The target is a DUF1415 domain-containing protein from Saprospira.

Target sequence: MQENKNSKAIPATQAWLKSVVLDLQLCPFAYAPHRQNRIAYHSSKAQTVEAALLDLEQALQELQAHPEISTSLLIFESGFTQFFDYLDLLDLADLLIDQLNLRGHYQLASFHPKYLFAGEDEQASSHYSNRSPFPMLHLIREAEMELALAHYPQPENIPIRNQALLNEQPPSYWAKKLEDCYLAEG

Starting minibinder sequence: METIKERAEENLPELIELMKEDGASPEAIEYVRLYVSGSPLPYDRPDYMIVAIAYYRKLLERLQ

The predicted pose of the binder on its target:
């Protein structure tokens, strides 16, 4: 009898967080919560915007009720595989933040395996700062973000710094690192 | 209980001027204006949300 291993989403994301995000220091908000085991990981089977928004609302409610959770990742294990469909979700997710009266307290950061920064060459290595193993939403407490930026020198330069760092390697290098994340077993 | 976004909106002209002084691109400035005013954001540039908060922090430090 085979064990049912129906999702690699969380182990792959944890591997990506360690080997790409933290190793390169791409996100100042990730280091302390990771060290303190205060990141909540949610794997979602949602494949429709309606189901994804329900999962997002639940993840936001959890974050509101549990101050010991610093930040949350909502990971879509099988849905939104096309970047364009994921962008449609982002539009409605942002409206949900407004509808729940959370604007100014929580915000979302976007990550997707096929992420593309507007105005950049489709083949640029810099896209890999936001190419996660699975489509996901990063649920951020604005107060935590403000605190993290207070101790970060010149945070307005983070996008340029990340771009330059990723451009030190060809896209195939980062594609390999991302692909290796799917080998993680937890 | 004033959010960082509400504080930035009250000082939007000063924030934009600070970004121009610092050499921020017109694209980044426009995204900050949209973010602060509550307009729809181009979600393909989530990094500009970080830039908005960073420049508002710089503005607050200057005003103190």
């Amino acid at each position: 009898m085979q064990e049912n291993k129906n999702s690699k989403a969380i182990p792959a994301t944890q591997a990506w967080l360690k080997s790409v995000v933290l190793d390169l220091q791409l996100c100042p908000f990730a280091y302390a919560p990771h060290r303190q085991n205060r990141i909540a990981y949610h794997s979602s089977k949602a494949q429709t915007v309606e189901a994804a928004l329900l999962d997002l609302e639940q993840a936001l409610q959890e974050l509101q009720a549990h101050p010991e959770i610093s930040t949350s990742l909502l990971i879509f294990e099988s849905g939104f595989t096309q970047f364009f469909d994921y962008l449609d979700l982002l539009d409605l997710a942002d409206l949900l933040i407004d509808q729940l009266n959370l604007r100014g307290h929580y915000q979302l950061a976007s990550f997707h395996p096929k992420y593309l920064f507007a105005g950049e060459d489709e083949q640029a290595s810099s896209h890999y700062s936001n190419r996660s193993p699975f489509p996901m939403l990063h649920l951020i407490r604005e107060a935590e973000m403000e605190l993290a930026l207070a101790h970060y020198p010149q945070p307005e330069n983070i996008p340029i710094r990340n771009q330059a760092l990723l451009n030190e390697q060809p896209p195939s290098y980062w594609a390999k690192k991302l692909e290796d994340c799917y080998l993680a077993e937890g | 209980m004033e959010t960082i976004k509400e504080r930035a909106e009250e000082n939007l002209p000063e924030l934009i001027e600070l970004m121009k002084e610092d050499g921020a691109s017109p694209e980044a400035i426009e995204y900050v204006r949209l973010y602060v005013s509550g307009s729809p954001l181009p979600y393909d540039r989530p990094d500009y949300m970080i830039v908005a908060i960073a420049y508002y922090r710089k503005l607050l430090e200057r005003l103190q």

Every structure and effect reported here rests on a computed prediction of the interface, not on measurement.

## Variant 1: positions 44 and 53

The binder receives two replacements, D to E at position 44 and I to R at position 53. In the starting design, loop residue D44 makes a backbone hydrogen bond with target Y115, and I53, in helix 3, rests against target M145 and L149.

The modelled interaction gets weaker, and the starting design is kept. The variant has no reliable placement on the target, so its contacts are unknown. A charged arginine may suit the nonpolar methionine and leucine poorly, but either replacement could be responsible.

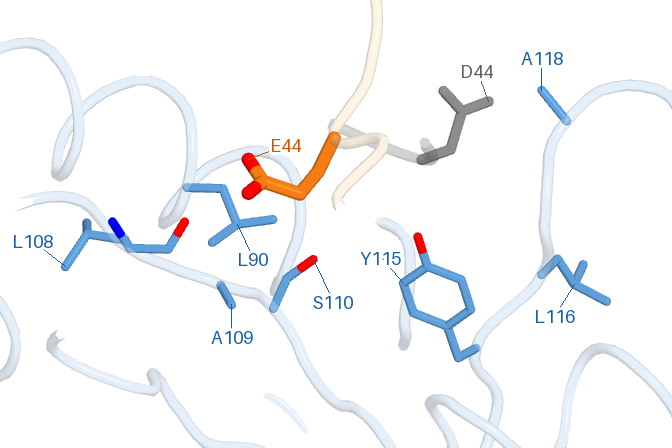
D to E at binder position 44, overlaid on the earlier pose, with the old side chain gray, the new one orange and target residues, including S110, Y115 and A118, blue. Dashes in these pictures mark polar contacts in a single prediction; the text counts only contacts that most of the models share.

## Variant 2: position 35

The replacement is Y to S at position 35, in helix 2, where the tyrosine hydrogen bonds to target Q107.

The modelled interaction is essentially unchanged, and the serine is not adopted. S35 makes no consistent contact, and binder T3 and K5 lose their contacts with target G104 and R103. However, binder Y31 now hydrogen bonds to Q107, and binder Y43 gains a backbone hydrogen bond with target S110, which may offset the loss.

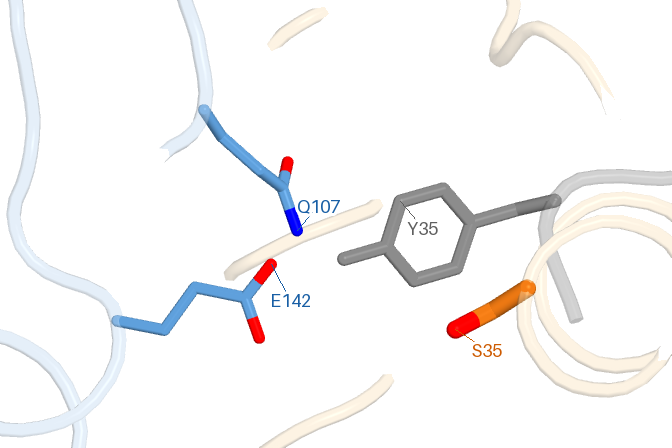
Y to S at binder position 35, with target Q107 and E142.

## Variant 3: positions 4 and 51

This variant combines I to A at position 4, in helix 1, with V to L at position 51, in helix 3. I4 lies against target E146, and V51 against target P159.

There is no appreciable change in the modelled interaction, so the starting design stays. The binder shifts, A4 has no lasting contact, and L51 meets target E156. Binder Y35 trades target Q107 for E142, while binder Y56 hydrogen bonds to target E146. Gains and losses appear to balance.

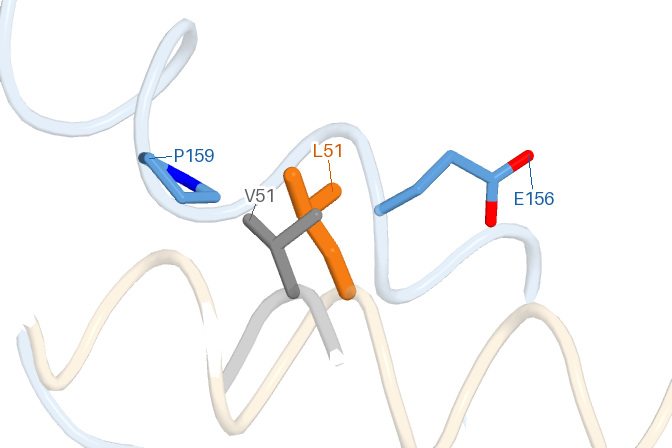
V to L at binder position 51, with target E156 and P159.

## Variant 4: position 58

The replacement K to R at position 58 alters a helix 3 residue that forms a salt bridge with target E156.

The modelled interaction holds level, and lysine is retained. R58 forms the same salt bridge, suggesting that either positive side chain serves here. Elsewhere, binder Y35 loses its hydrogen bond to target Q107 without evident cost.

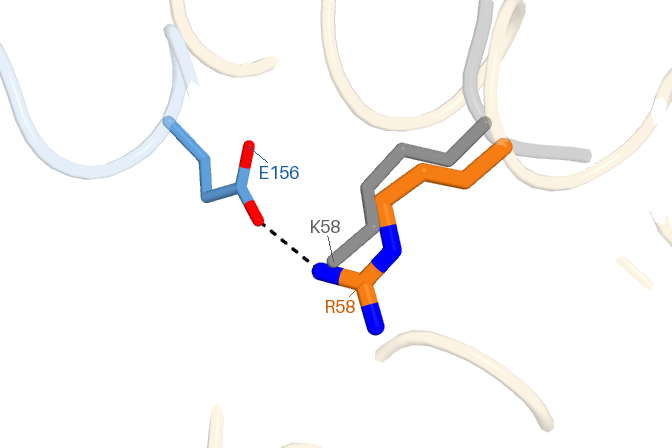
K to R at binder position 58, with target E156.

## Variant 5: positions 45 and 57

Two helix 3 arginines change: R to Q at position 45 and R to M at position 57. R45 lies against target F117 and A118. R57 hydrogen bonds to the backbone of target L149 and Y152 and touches A150 and P155.

The modelled interaction stays about as strong, and neither replacement is kept. Q45 only grazes the target, while M57 lies along target E146, L149 and A150. Binder D44 moves its backbone hydrogen bond from target Y115 to A118. Nonpolar contact from methionine may compensate for the lost arginine hydrogen bonds.

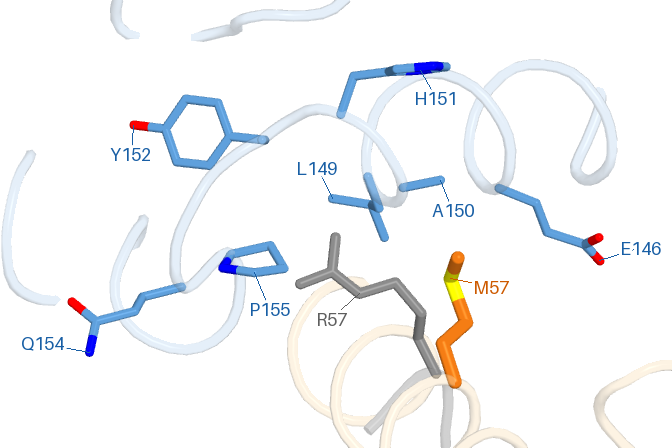
R to M at binder position 57, with target residues including E146, L149, A150 and Y152.

## Variant 6: position 43

In the loop before helix 3, the replacement is Y to P at position 43. The tyrosine makes only marginal contact with target L87.

The modelled interaction gets stronger, making this the best design so far. P43 sits against target L87 and L90 and makes a backbone hydrogen bond with S110. Binder P46 gains contact with target A109, and binder Y35 moves from target Q107 to E142. The compact, nonpolar proline ring probably fits the two leucines while holding the loop in a useful shape.

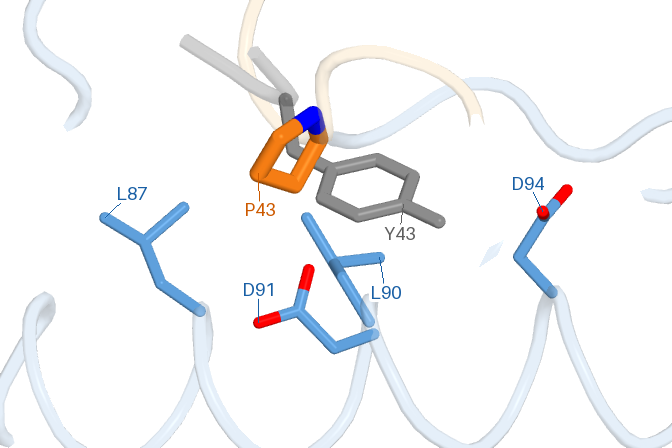
Y to P at binder position 43, with target L87, L90, D91 and D94.

## Variant 7: positions 46 and 53

With P43 in place, helix 3 receives P to W at position 46 and I to Y at position 53. P46 touches target A109, and I53 touches target M145, E146 and L149.

The result is a weaker modelled interaction, and both replacements are dropped. No dependable pose emerges. One or both aromatic rings may be too large for these sites, although their effects cannot be separated.

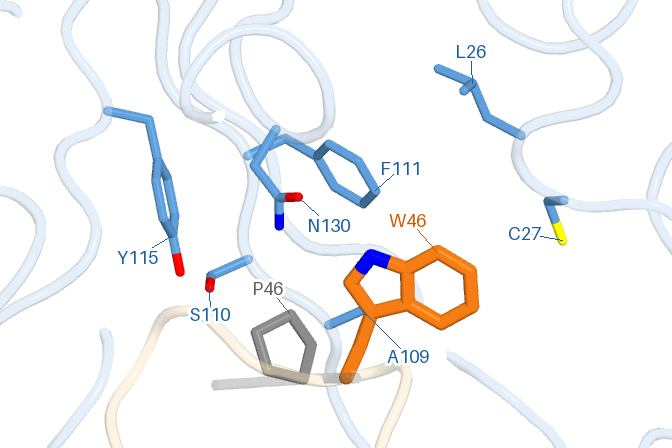
P to W at binder position 46, with target residues including A109, S110, F111 and Y115.

## Variant 8: position 44

Here D to E at position 44 is made alone. In the best design so far, this loop aspartate makes a backbone hydrogen bond with target Y115.

The modelled interaction weakens, so aspartate stays. E44 preserves the hydrogen bond, but target E146 loses both its contact with binder I4 and its salt bridge with binder R7. Since the charge is the same, the extra methylene may alter how the binder sits, with effects reaching helix 1. It may also have contributed in variant 1.

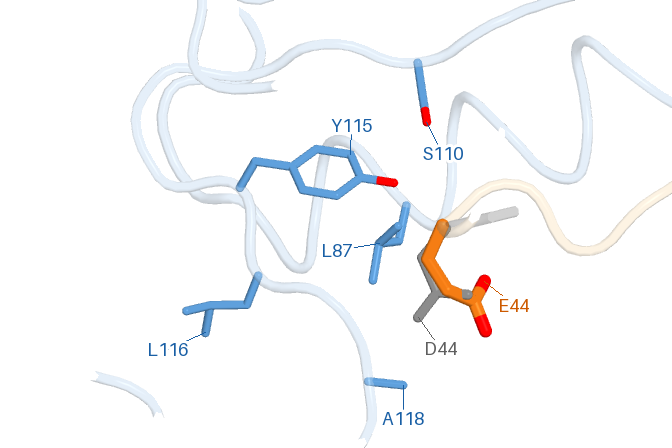
D to E at binder position 44, with target L87, S110, Y115, L116 and A118.

## Variant 9: positions 3 and 47

The replacements are T to I at position 3, in the N-terminal loop, and D to N at position 47, in helix 3. T3 contacts target H105, and D47 contacts target P159.

The pair gives a weaker modelled interaction and is set aside. The binder adopts a different pose, in which I3 has no regular partner and N47 brushes target L53, L54, E57 and L96. The original arrangement seems less favored, but the contacts do not show which replacement causes this.

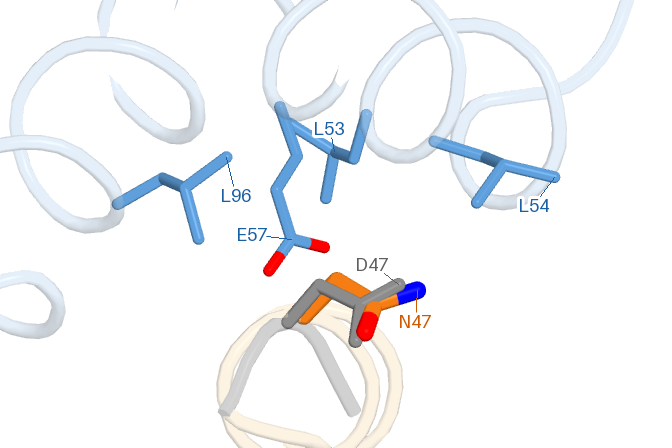
D to N at binder position 47, with the earlier binder overlaid on the variant's pose beside target L53, L54, E57 and L96.

## Variant 10: positions 22 and 47

This variant pairs D to E at position 22 with D to N at position 47. D22, in helix 1, lies near the similarly charged target E156, and D47 rests on target P159.

The modelled interaction gets much weaker, and neither change is carried forward. The binder's placement is uncertain. A longer acidic side chain might increase repulsion from E156, but there are no contacts to confirm this.

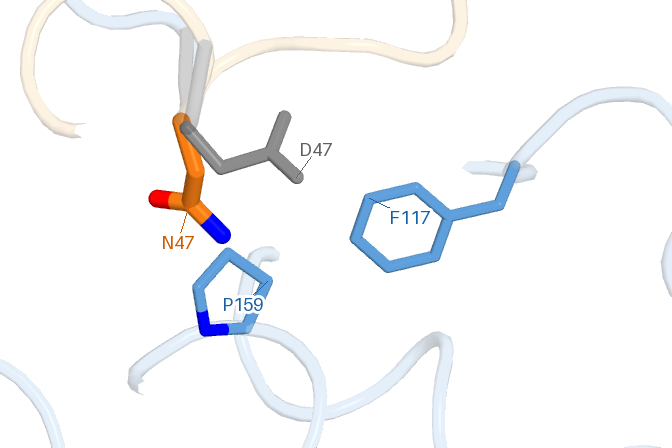
D to N at binder position 47, with target F117 and P159.

## Variant 11: positions 48 and 58

Helix 3 receives Y to D at position 48 and K to E at position 58. Y48 has no persistent target contact, whereas K58 forms the salt bridge with target E156.

Relative to the best design so far, the modelled interaction is weaker, and the variant is discarded. The binder sits differently, and neither new residue engages the target consistently. Reversing the charge opposite E156 plausibly turns attraction into repulsion, though losing the tyrosine could also affect the binder's own fold.

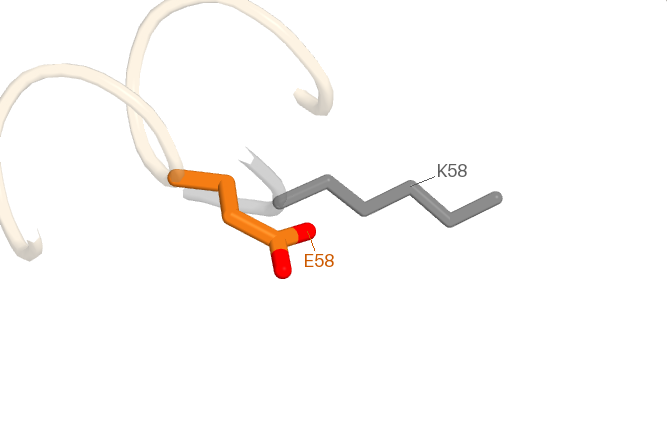
K to E at binder position 58, with the earlier binder overlaid on the variant's pose and no target residue near enough to draw.

## Variant 12: positions 45 and 47

The replacements are R to Q at position 45 and D to N at position 47, near the start of helix 3. R45 touches target F117, and D47 touches target P159.

A much weaker modelled interaction follows, leaving the best design so far as it is. Without a trustworthy pose, contacts cannot explain the loss. Q45 is tolerated in variant 5, so the cause may be N47 in this setting or the removal of two nearby charges together.

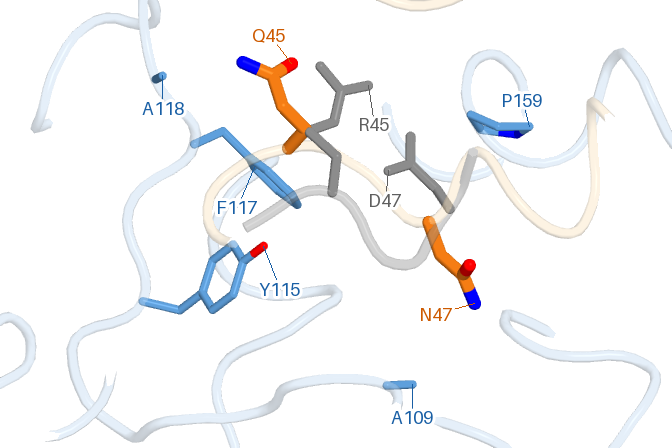
R to Q at binder position 45 and D to N at position 47, with target A109, Y115, F117, A118 and P159.

## Variant 13: positions 46 and 47

In the same helical turn, P to A at position 46 accompanies D to N at position 47. P46 contacts target A109, and D47 contacts target P159.

The modelled interaction gets much stronger, and both replacements join P43 in the best design so far. A46 and N47 keep the same partners, and the gains appear in their neighbors. Binder R45 forms a salt bridge with target D94 and meets L90, which binder P43 no longer touches. Binder D44 gains contact with target F117.

Alanine may relax the backbone enough for R45 to reach D94 while remaining small enough for the site. Because N47 also occurs in three variants with weaker modelled interactions, its effect may depend on context, but neither replacement is tested alone.

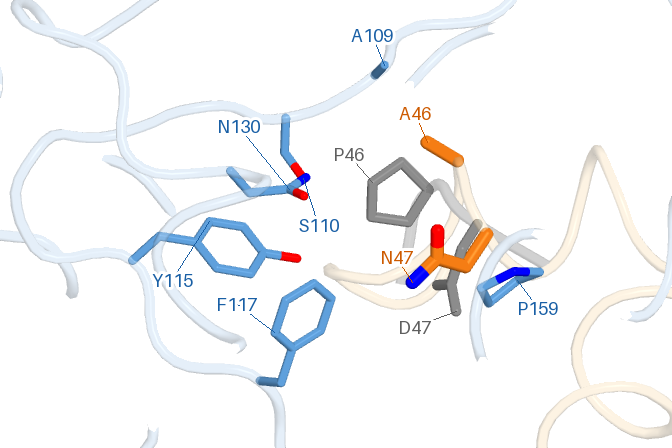
P to A at binder position 46 and D to N at position 47, with target residues including A109, F117 and P159.

## Variant 14: positions 3 and 8

This variant carries T to I at position 3 and A to V at position 8. Loop residue T3 touches target H105, while A8, in helix 1, has no regular target partner.

The modelled interaction weakens sharply, and the pair is not kept. I3 contacts target G104 and H105, V8 remains unengaged, and binder P43 gains contact with target Y115. Binder K5 also approaches target R103, bringing two positive charges together. That repulsion or the lost threonine hydroxyl may matter, but the contacts do not explain so large a loss.

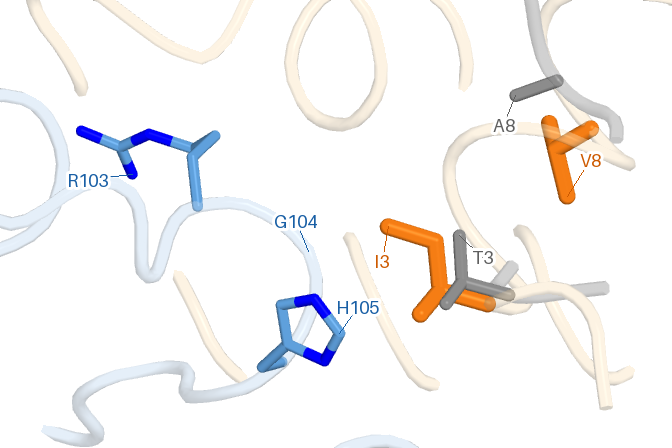
T to I at binder position 3 and A to V at position 8, with target R103, G104 and H105.

## Variant 15: positions 4 and 8

Helix 1 receives I to L at position 4 and A to V at position 8. I4 lies against target E142 and E146, and A8 makes no consistent target contact.

The modelled interaction becomes stronger, and both replacements are kept. L4 only skims the two glutamates, and V8 still has no stable partner. Farther along the binder, L34 gains a backbone hydrogen bond with target R103, and P40 meets target D91. The benefit is probably indirect, perhaps through adjusted packing between the binder's helices. Since V8 is shared with variant 14, it is unlikely to account for that loss by itself.

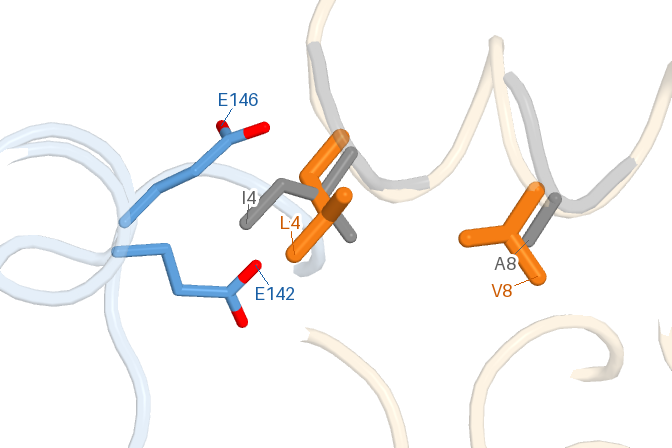
I to L at binder position 4 and A to V at position 8, with target E142 and E146.

## Final design and target preferences

Variant 15 is the overall best, with a confidently predicted interface and a much stronger modelled interaction than the starting design. It carries I to L at position 4, A to V at position 8, Y to P at position 43, P to A at position 46 and D to N at position 47.

Final sequence: METLKERVEENLPELIELMKEDGASPEAIEYVRLYVSGSPLPPDRANYMIVAIAYYRKLLERLQ

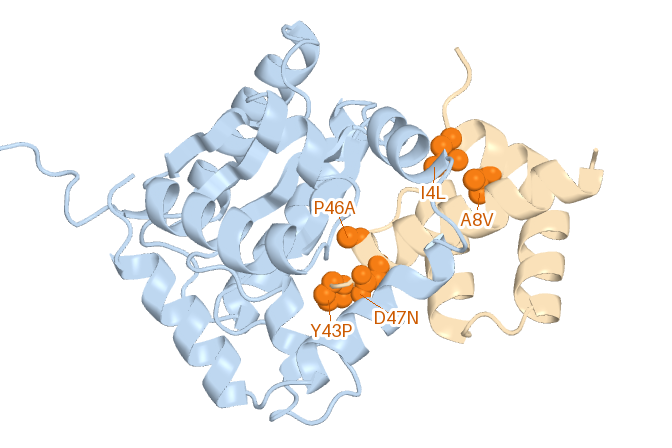
The whole final complex, with the target pale blue, the binder pale orange and side chains that differ from the start shown as orange spheres.

The predictions favor an interface carried by binder helix 3 and the preceding loop. Nonpolar M49, I50 and I53 cover a target patch that includes I140, M145, L149 and I158. Proline suits position 43, against target L87, and the loop makes backbone hydrogen bonds with target D94, R103, S110 and Y115. Aspartate is preferred to glutamate at position 44. A small alanine at position 46, facing target A109, is favored together with asparagine at position 47, as is the helix 1 pair L4 and V8.

Around this core, positive binder residues meet target acids: R7 with E146, R45 with D94 and K58 with E156, where arginine also serves. Binder Y31, Y35 and R57 add hydrogen bonds, although positions 35 and 57 tolerate change in the starting design.

The predictions argue against lengthening the acid at position 44. Less certainly, because the evidence comes from paired replacements, they disfavor tryptophan at position 46, arginine or tyrosine at 53, glutamate at 22 or 58, aspartate at 48, isoleucine at 3, and asparagine at 47 while proline remains at 46.